Nanobody variants against a bacterial YCII-related domain-containing protein

Target sequence: MPKYIYIYHGGSKPETEAEQQRVMAAWGAWMEDLGPKLADGGAPVGQSKTVTKDGVSDDGGANPISGYSMVEATDHDEAAKMAAGCPILDDGGTVEIAEILPM

Starting nanobody, numbered sequentially along the chain: EVQVVESGGGLVQPGGSLRLSCAASGFTLGNPGGAVGWYRQAPGNQHERVAIIDWRGKTDYPDSVKGRFTISRDNAKNTGYLQMNSLKSEDTAVYYCAALFVGISGFDYWGQGTQVTVSS

Backbone model:
Amino acid sequence: MPKYIYIYHGGSKPETEAEQQRVMAAWGAWMEDLGPKLADGGAPVGQSKTVTKDGVSDDGGANPISGYSMVEATDHDEAAKMAAGCPILDDGGTVEIAEILPM
Amino acid sequence: EVQVVESGGGLVQPGGSLRLSCAASGFTLGNPGGAVGWYRQAPGNQHERVAIIDWRGKTDYPDSVKGRFTISRDNAKNTGYLQMNSLKSEDTAVYYCAALFVGISGFDYWGQGTQVTVSS
């Protein structure tokens, strides 16, 4: 089954204990819904750096990465439908989806 | 109120063993999307991850401890463990338990650390 990377961008850091619990529950529920199709639960990431020919910037540009996961889906459209439930979409973020090509 | 607390550190001779515990409160260690990690820091160094276990039970270790350290989790006690065998002097460090969560930048909970000293 084809494998897709979900790259999370943006989102809001929860500032209260209540918001932390709400966000954790929403992500848990979504991950549970993905079930066996969630090939790699992924990880959050810290602050980005961007390296160019002109040097290093201490940011991820206009749309920094905030985490990733990997899923198995029949095709790109199905992977996008699965990502529509991601809680980051309710917190000002996005999910970037690309196929991990078999080598 | 979300916190993790380490215990089980101490002084041990080379070749010895220790078992570290990571007691969690205010959240469930097995929550989907979550992971529990053990990290260590010797003076003058940055944190080094020595073990991680995700909510599905998938584990990972760097080569420096692979085969000697084993991470596990007891969901009934909401506690993570690090079994450290065949300890070497270079394993001397403060060991930290961390609870991590995918997709939430800065959502990590660290304990205060427990000292492990391997010395003859």

All structures and binding effects here are computed predictions, not experimental measurements.

1. What happens when the binder takes G33A and G34L in CDR1, with S105P in CDR3? Prediction: The variant binds far better than the start and becomes the reference. Ala33 packs against target Trp27, Leu34 grazes target Met24, and position 105 trades a hydrogen bond to the backbone of target Val45 for packing on target Ser66. Replacing glycines and adding proline may stiffen the loops, but no single change can be credited.

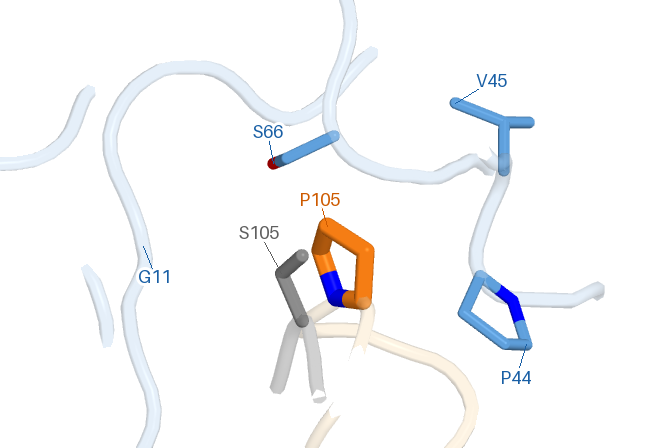
S105P near target Pro44, Val45 and Ser66, with the old side chain gray, the new one orange and target residues blue. Each close-up shows one of several predicted models, with close polar atoms joined by dashes; some don't hold up in repeat predictions, and the text doesn't count them.

2. How does W55F in CDR2 fare? Prediction: It is computed to be neutral, so the reference stays. Phe55 keeps the packing that Trp55 has on target Leu38 and also meets target Gly41, suggesting that either aromatic ring can cover this patch.

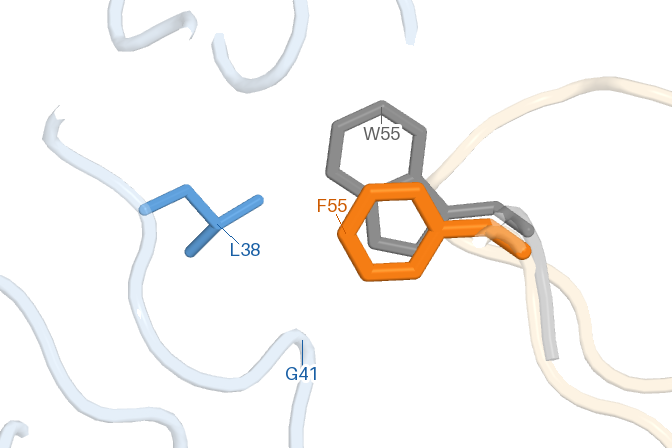
W55F beside target Leu38 and Gly41.

3. What about the neighboring R56K? Prediction: It is tolerated, without gain, and is not kept. Arg56 hydrogen-bonds to the target backbone at Gly35 and Leu38, while Lys56 does so at Leu38 and Ala39. Both long, positive side chains apparently suit these backbone carbonyls.

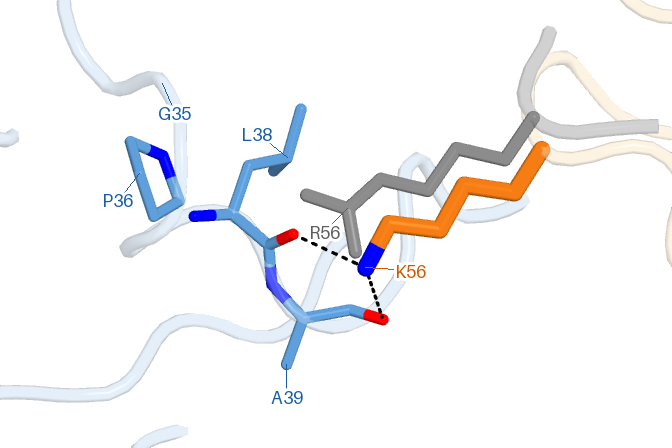
R56K beside target Gly35, Leu38 and Ala39.

4. What does N31G do in CDR1? Prediction: It greatly destabilizes the complex, and Asn31 stays. The asparagine hydrogen-bonds to the backbone of target Met24, whereas the glycine variant cannot be placed reliably. Losing that bond and loosening the loop may cost CDR1 its hold on the target helix.

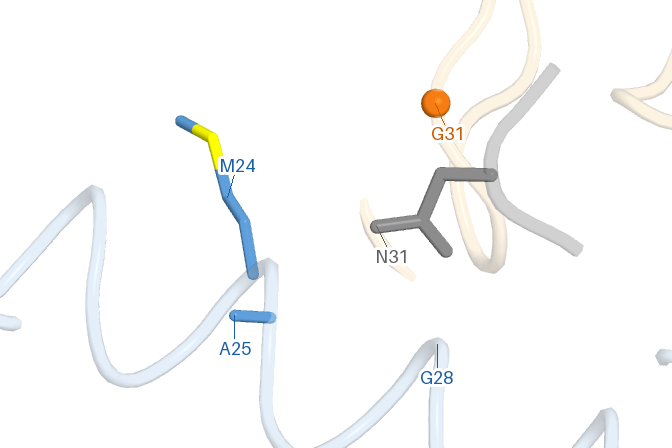
N31G with target Met24, Ala25 and Gly28.

5. And D108G in CDR3? Prediction: This variant is far inferior by the score and is dropped. Asp108 has a backbone hydrogen bond with target Lys13; Gly108 makes no lasting contact, and binder Phe107 loses its packing on target Lys13 and Val23. Since glycine can still form backbone bonds, altered loop shape or flexibility is a plausible cause.

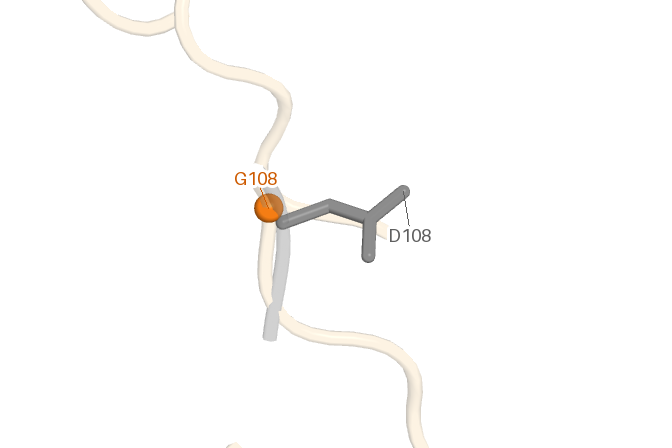
D108G in the binder, with no target residue near enough to draw.

6. How does the complex respond to F27Y in CDR1? Prediction: The change is unfavorable and is left out. Both rings rest on target Met24, so the local contacts do not explain the result. Elsewhere, binder Val2 loses its contacts with target Glu17 and Gln21, while binder Glu1 takes over the backbone bond to Glu17.

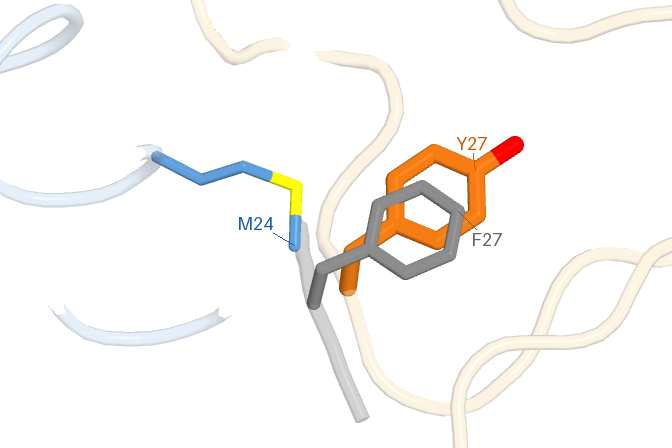
F27Y beside target Met24.

7. What follows from G26A and L34D in CDR1, plus Y109H in CDR3? Prediction: Together they are highly damaging and are discarded. In the reference, Gly26 has a backbone hydrogen bond with target Gln21, Leu34 brushes target Met24, and Tyr109 packs on target Lys13 and Met24 while hydrogen-bonding to Gln20. The variant has no dependable binding geometry. A charge near nonpolar Met24 could contribute, but the effects cannot be separated.

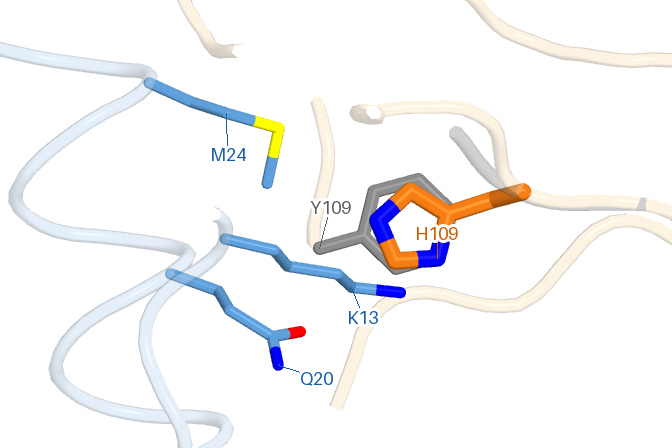
Y109H, overlaid on the reference pose, with target Lys13, Gln20 and Met24.

8. What if CDR3 carries F101Y, G103F and F107Y? Prediction: It binds far worse, leaving the reference unchanged. Phe101 originally covers target Met24 and Trp27, Phe107 spans a target patch including Pro14, Val23 and Met24, and Gly103 lightly touches target Tyr8 and Trp27. No reliable pose emerges for the variant. Hydroxyls can be costly to bury on nonpolar surfaces, though no change is isolated here.

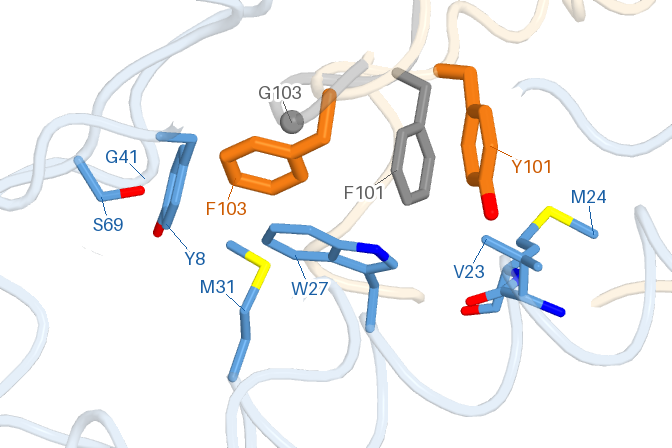
G103F and F101Y among target Tyr8, Met24, Trp27 and Met31.

9. What is the effect of G106D in CDR3? Prediction: Binding is about the same, and Gly106 is retained. Either residue only skims target Lys13, so the added negative charge appears to find no firm salt bridge. Binder Ile104 gains packing on target Trp27 without a net benefit.

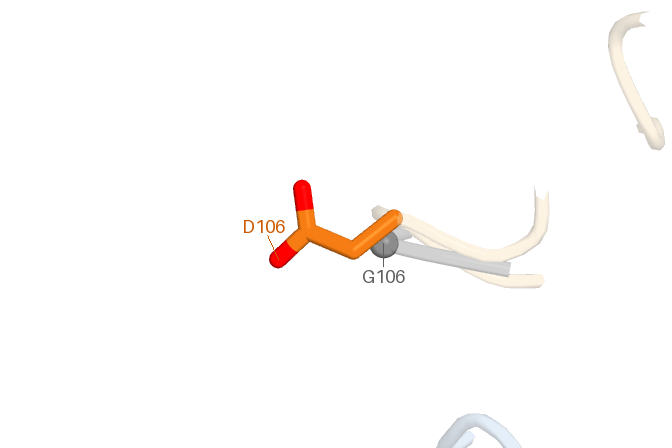
G106D in the binder, with no target residue within drawing range.

10. How do V102F, I104G and P105S act together in CDR3? Prediction: They destabilize the complex and are not adopted. Val102 packs on target Gly42 and Ala43, and Phe102 extends this to target residues including Tyr8, Trp27 and Met31. However, Gly104 and Ser105 give up packing on target Ser12 and Ser66 for glancing contacts. Those losses, and a more flexible loop, may outweigh the larger ring.

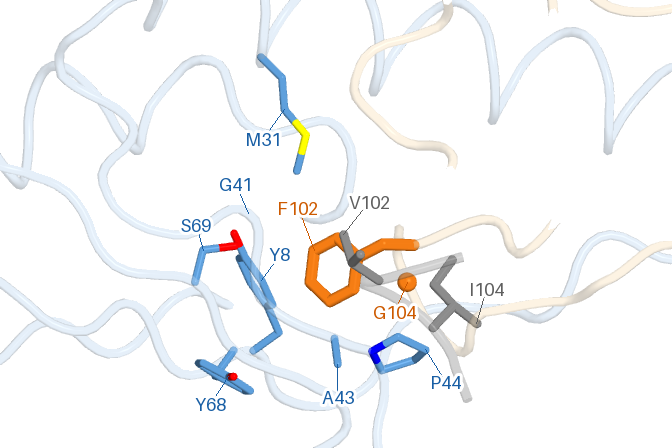
V102F and I104G with target Tyr8, Met31, Ala43, Pro44 and Tyr68.

11. Where does A35L in CDR1 lead? Prediction: It is advantageous, and this variant becomes the reference. Ala35 has no persistent target contact, while the longer Leu35 reaches target Ala43. The added nonpolar packing probably explains the gain, which comes even though binder Asp108 loses its backbone bond with target Lys13.

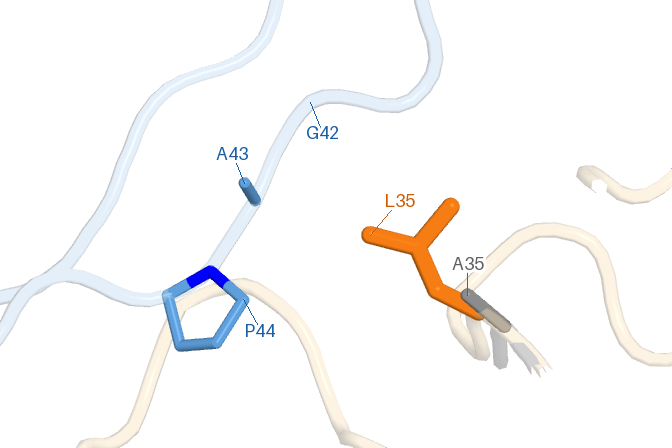
A35L beside target Gly42, Ala43 and Pro44.

12. What about G26E in CDR1 with G106S and Y109N in CDR3? Prediction: The set is computed to be very unfavorable and is dropped. Position 26 exchanges its backbone bond with target Gln21 for a negative charge near target Glu17. Asn109 barely reaches target Gln20, losing the tyrosine's hydrogen bond there and its packing on target Met24. Ser106 shifts from grazing target Lys13 to packing on Pro44, but repulsion and lost contacts plausibly dominate.

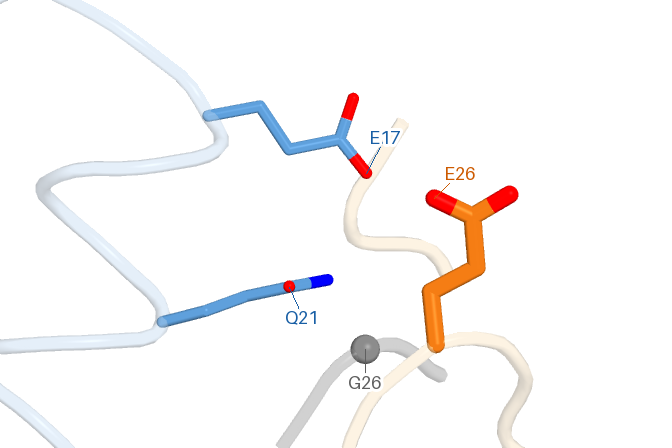
G26E near target Glu17 and Gln21.

13. How does P32E in CDR1 compare with the reference? Prediction: It binds worse, so Pro32 remains. The proline lies against target Gly28, Met31 and Glu32. The new glutamate keeps the latter two contacts and bonds to the backbone of target Glu32, but leaves Gly28. Proline's rigidity and close fit to the helix may matter more than that bond.

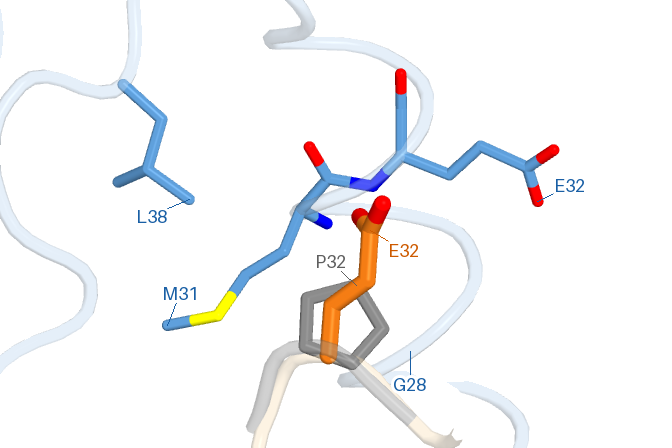
P32E with target Gly28, Met31 and Glu32.

14. What does G103Y do in CDR3? Prediction: It stabilizes the complex and is carried into the reference. Tyr103 keeps the glycine's backbone hydrogen bond with target Ser66, adds packing on target Tyr8, Trp27, Met31 and Gly41, and hydrogen-bonds to the Gly41 backbone. The ring seems to fill a largely nonpolar hollow that also offers its hydroxyl a partner. Bulk at 103 alone is therefore unlikely to explain variant 8.

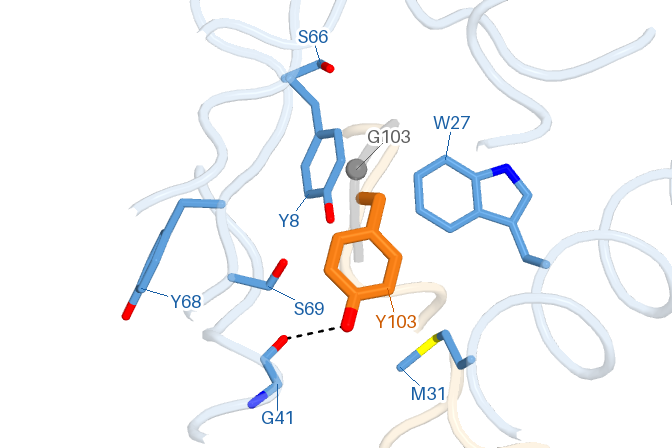
G103Y among target Tyr8, Trp27, Met31, Gly41 and Ser66.

15. What comes of F27M and L35N in CDR1, with F101R in CDR3? Prediction: The combination is severely damaging and is rejected. Met27 and Asn35 lose their predecessors' packing on target Met24 and Pro44, respectively. Arg101 only brushes target Pro44, where Phe101 covered target Met24 and Trp27, and the binder shifts position. The collective loss of hydrophobic contact is the likely cause.

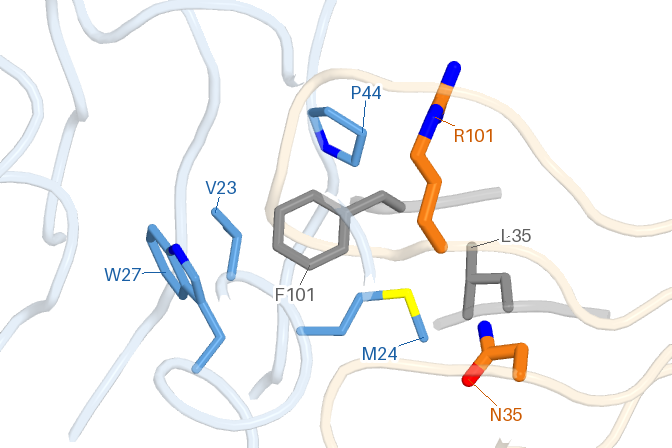
F101R and L35N with target Met24, Trp27 and Pro44.

16. How do V102F, I104G and P105S fare with binder Leu35 and Tyr103 present? Prediction: The variant binds far worse, and the reference stands. Phe102 adds only target Gly42 to the valine's contacts with Ala43 and Pro44, perhaps because Tyr103 occupies the hollow it reached in variant 10. Gly104 loses packing on target Gly11 and Ser12, and position 105 moves from target Ser66 to Lys13. The individual costs remain unresolved.

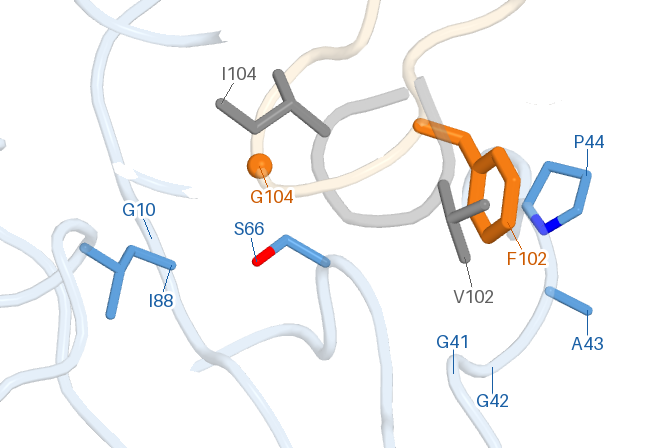
V102F and I104G with target Gly42, Ala43, Pro44 and Ser66.

The best design overall is variant 14, which carries G33A, G34L, A35L, G103Y and S105P. It is predicted to bind far better than the start, with a confidently modelled interface.

Final sequence: EVQVVESGGGLVQPGGSLRLSCAASGFTLGNPALLVGWYRQAPGNQHERVAIIDWRGKTDYPDSVKGRFTISRDNAKNTGYLQMNSLKSEDTAVYYCAALFVYIPGFDYWGQGTQVTVSS

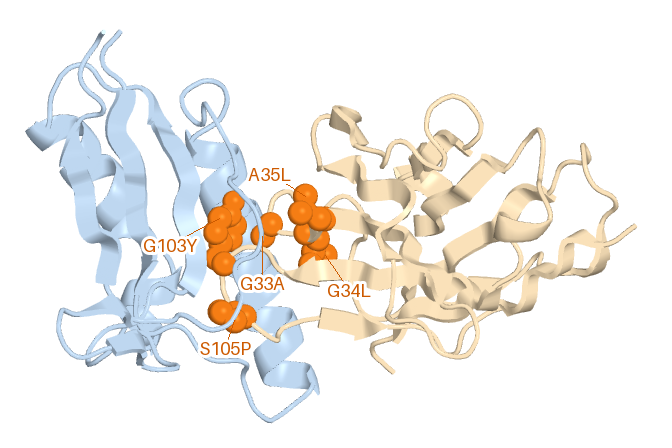
The whole final complex, with the target pale blue, the binder pale orange and side chains that differ from the start as orange spheres.

What does this target want from a binder? The predictions favor nonpolar cover for the target helix around Met24 and Trp27, supplied by binder Phe27, Phe101 and Phe107. They also favor binder Tyr103 in the hollow by target Tyr8 and Met31, and Leu35 near target Ala43 and Pro44. Binder Asn31 and Pro32 appear to anchor CDR1 through a hydrogen bond and a rigid fit. Support for binder Gly26, Ala33, Leu34, Phe101, Val102, Ile104, Pro105, Phe107 and Tyr109 comes only from contacts and combined changes.

There is predicted latitude for tryptophan or phenylalanine at binder position 55, arginine or lysine at 56, and glycine or aspartate at 106. The predictions disfavor glycine at 31 or 108, tyrosine at 27 and glutamate at 32, along with combinations that make the hydrophobic contacts polar, remove Ile104 and Pro105, or bring an acidic residue at 26 close to target Glu17.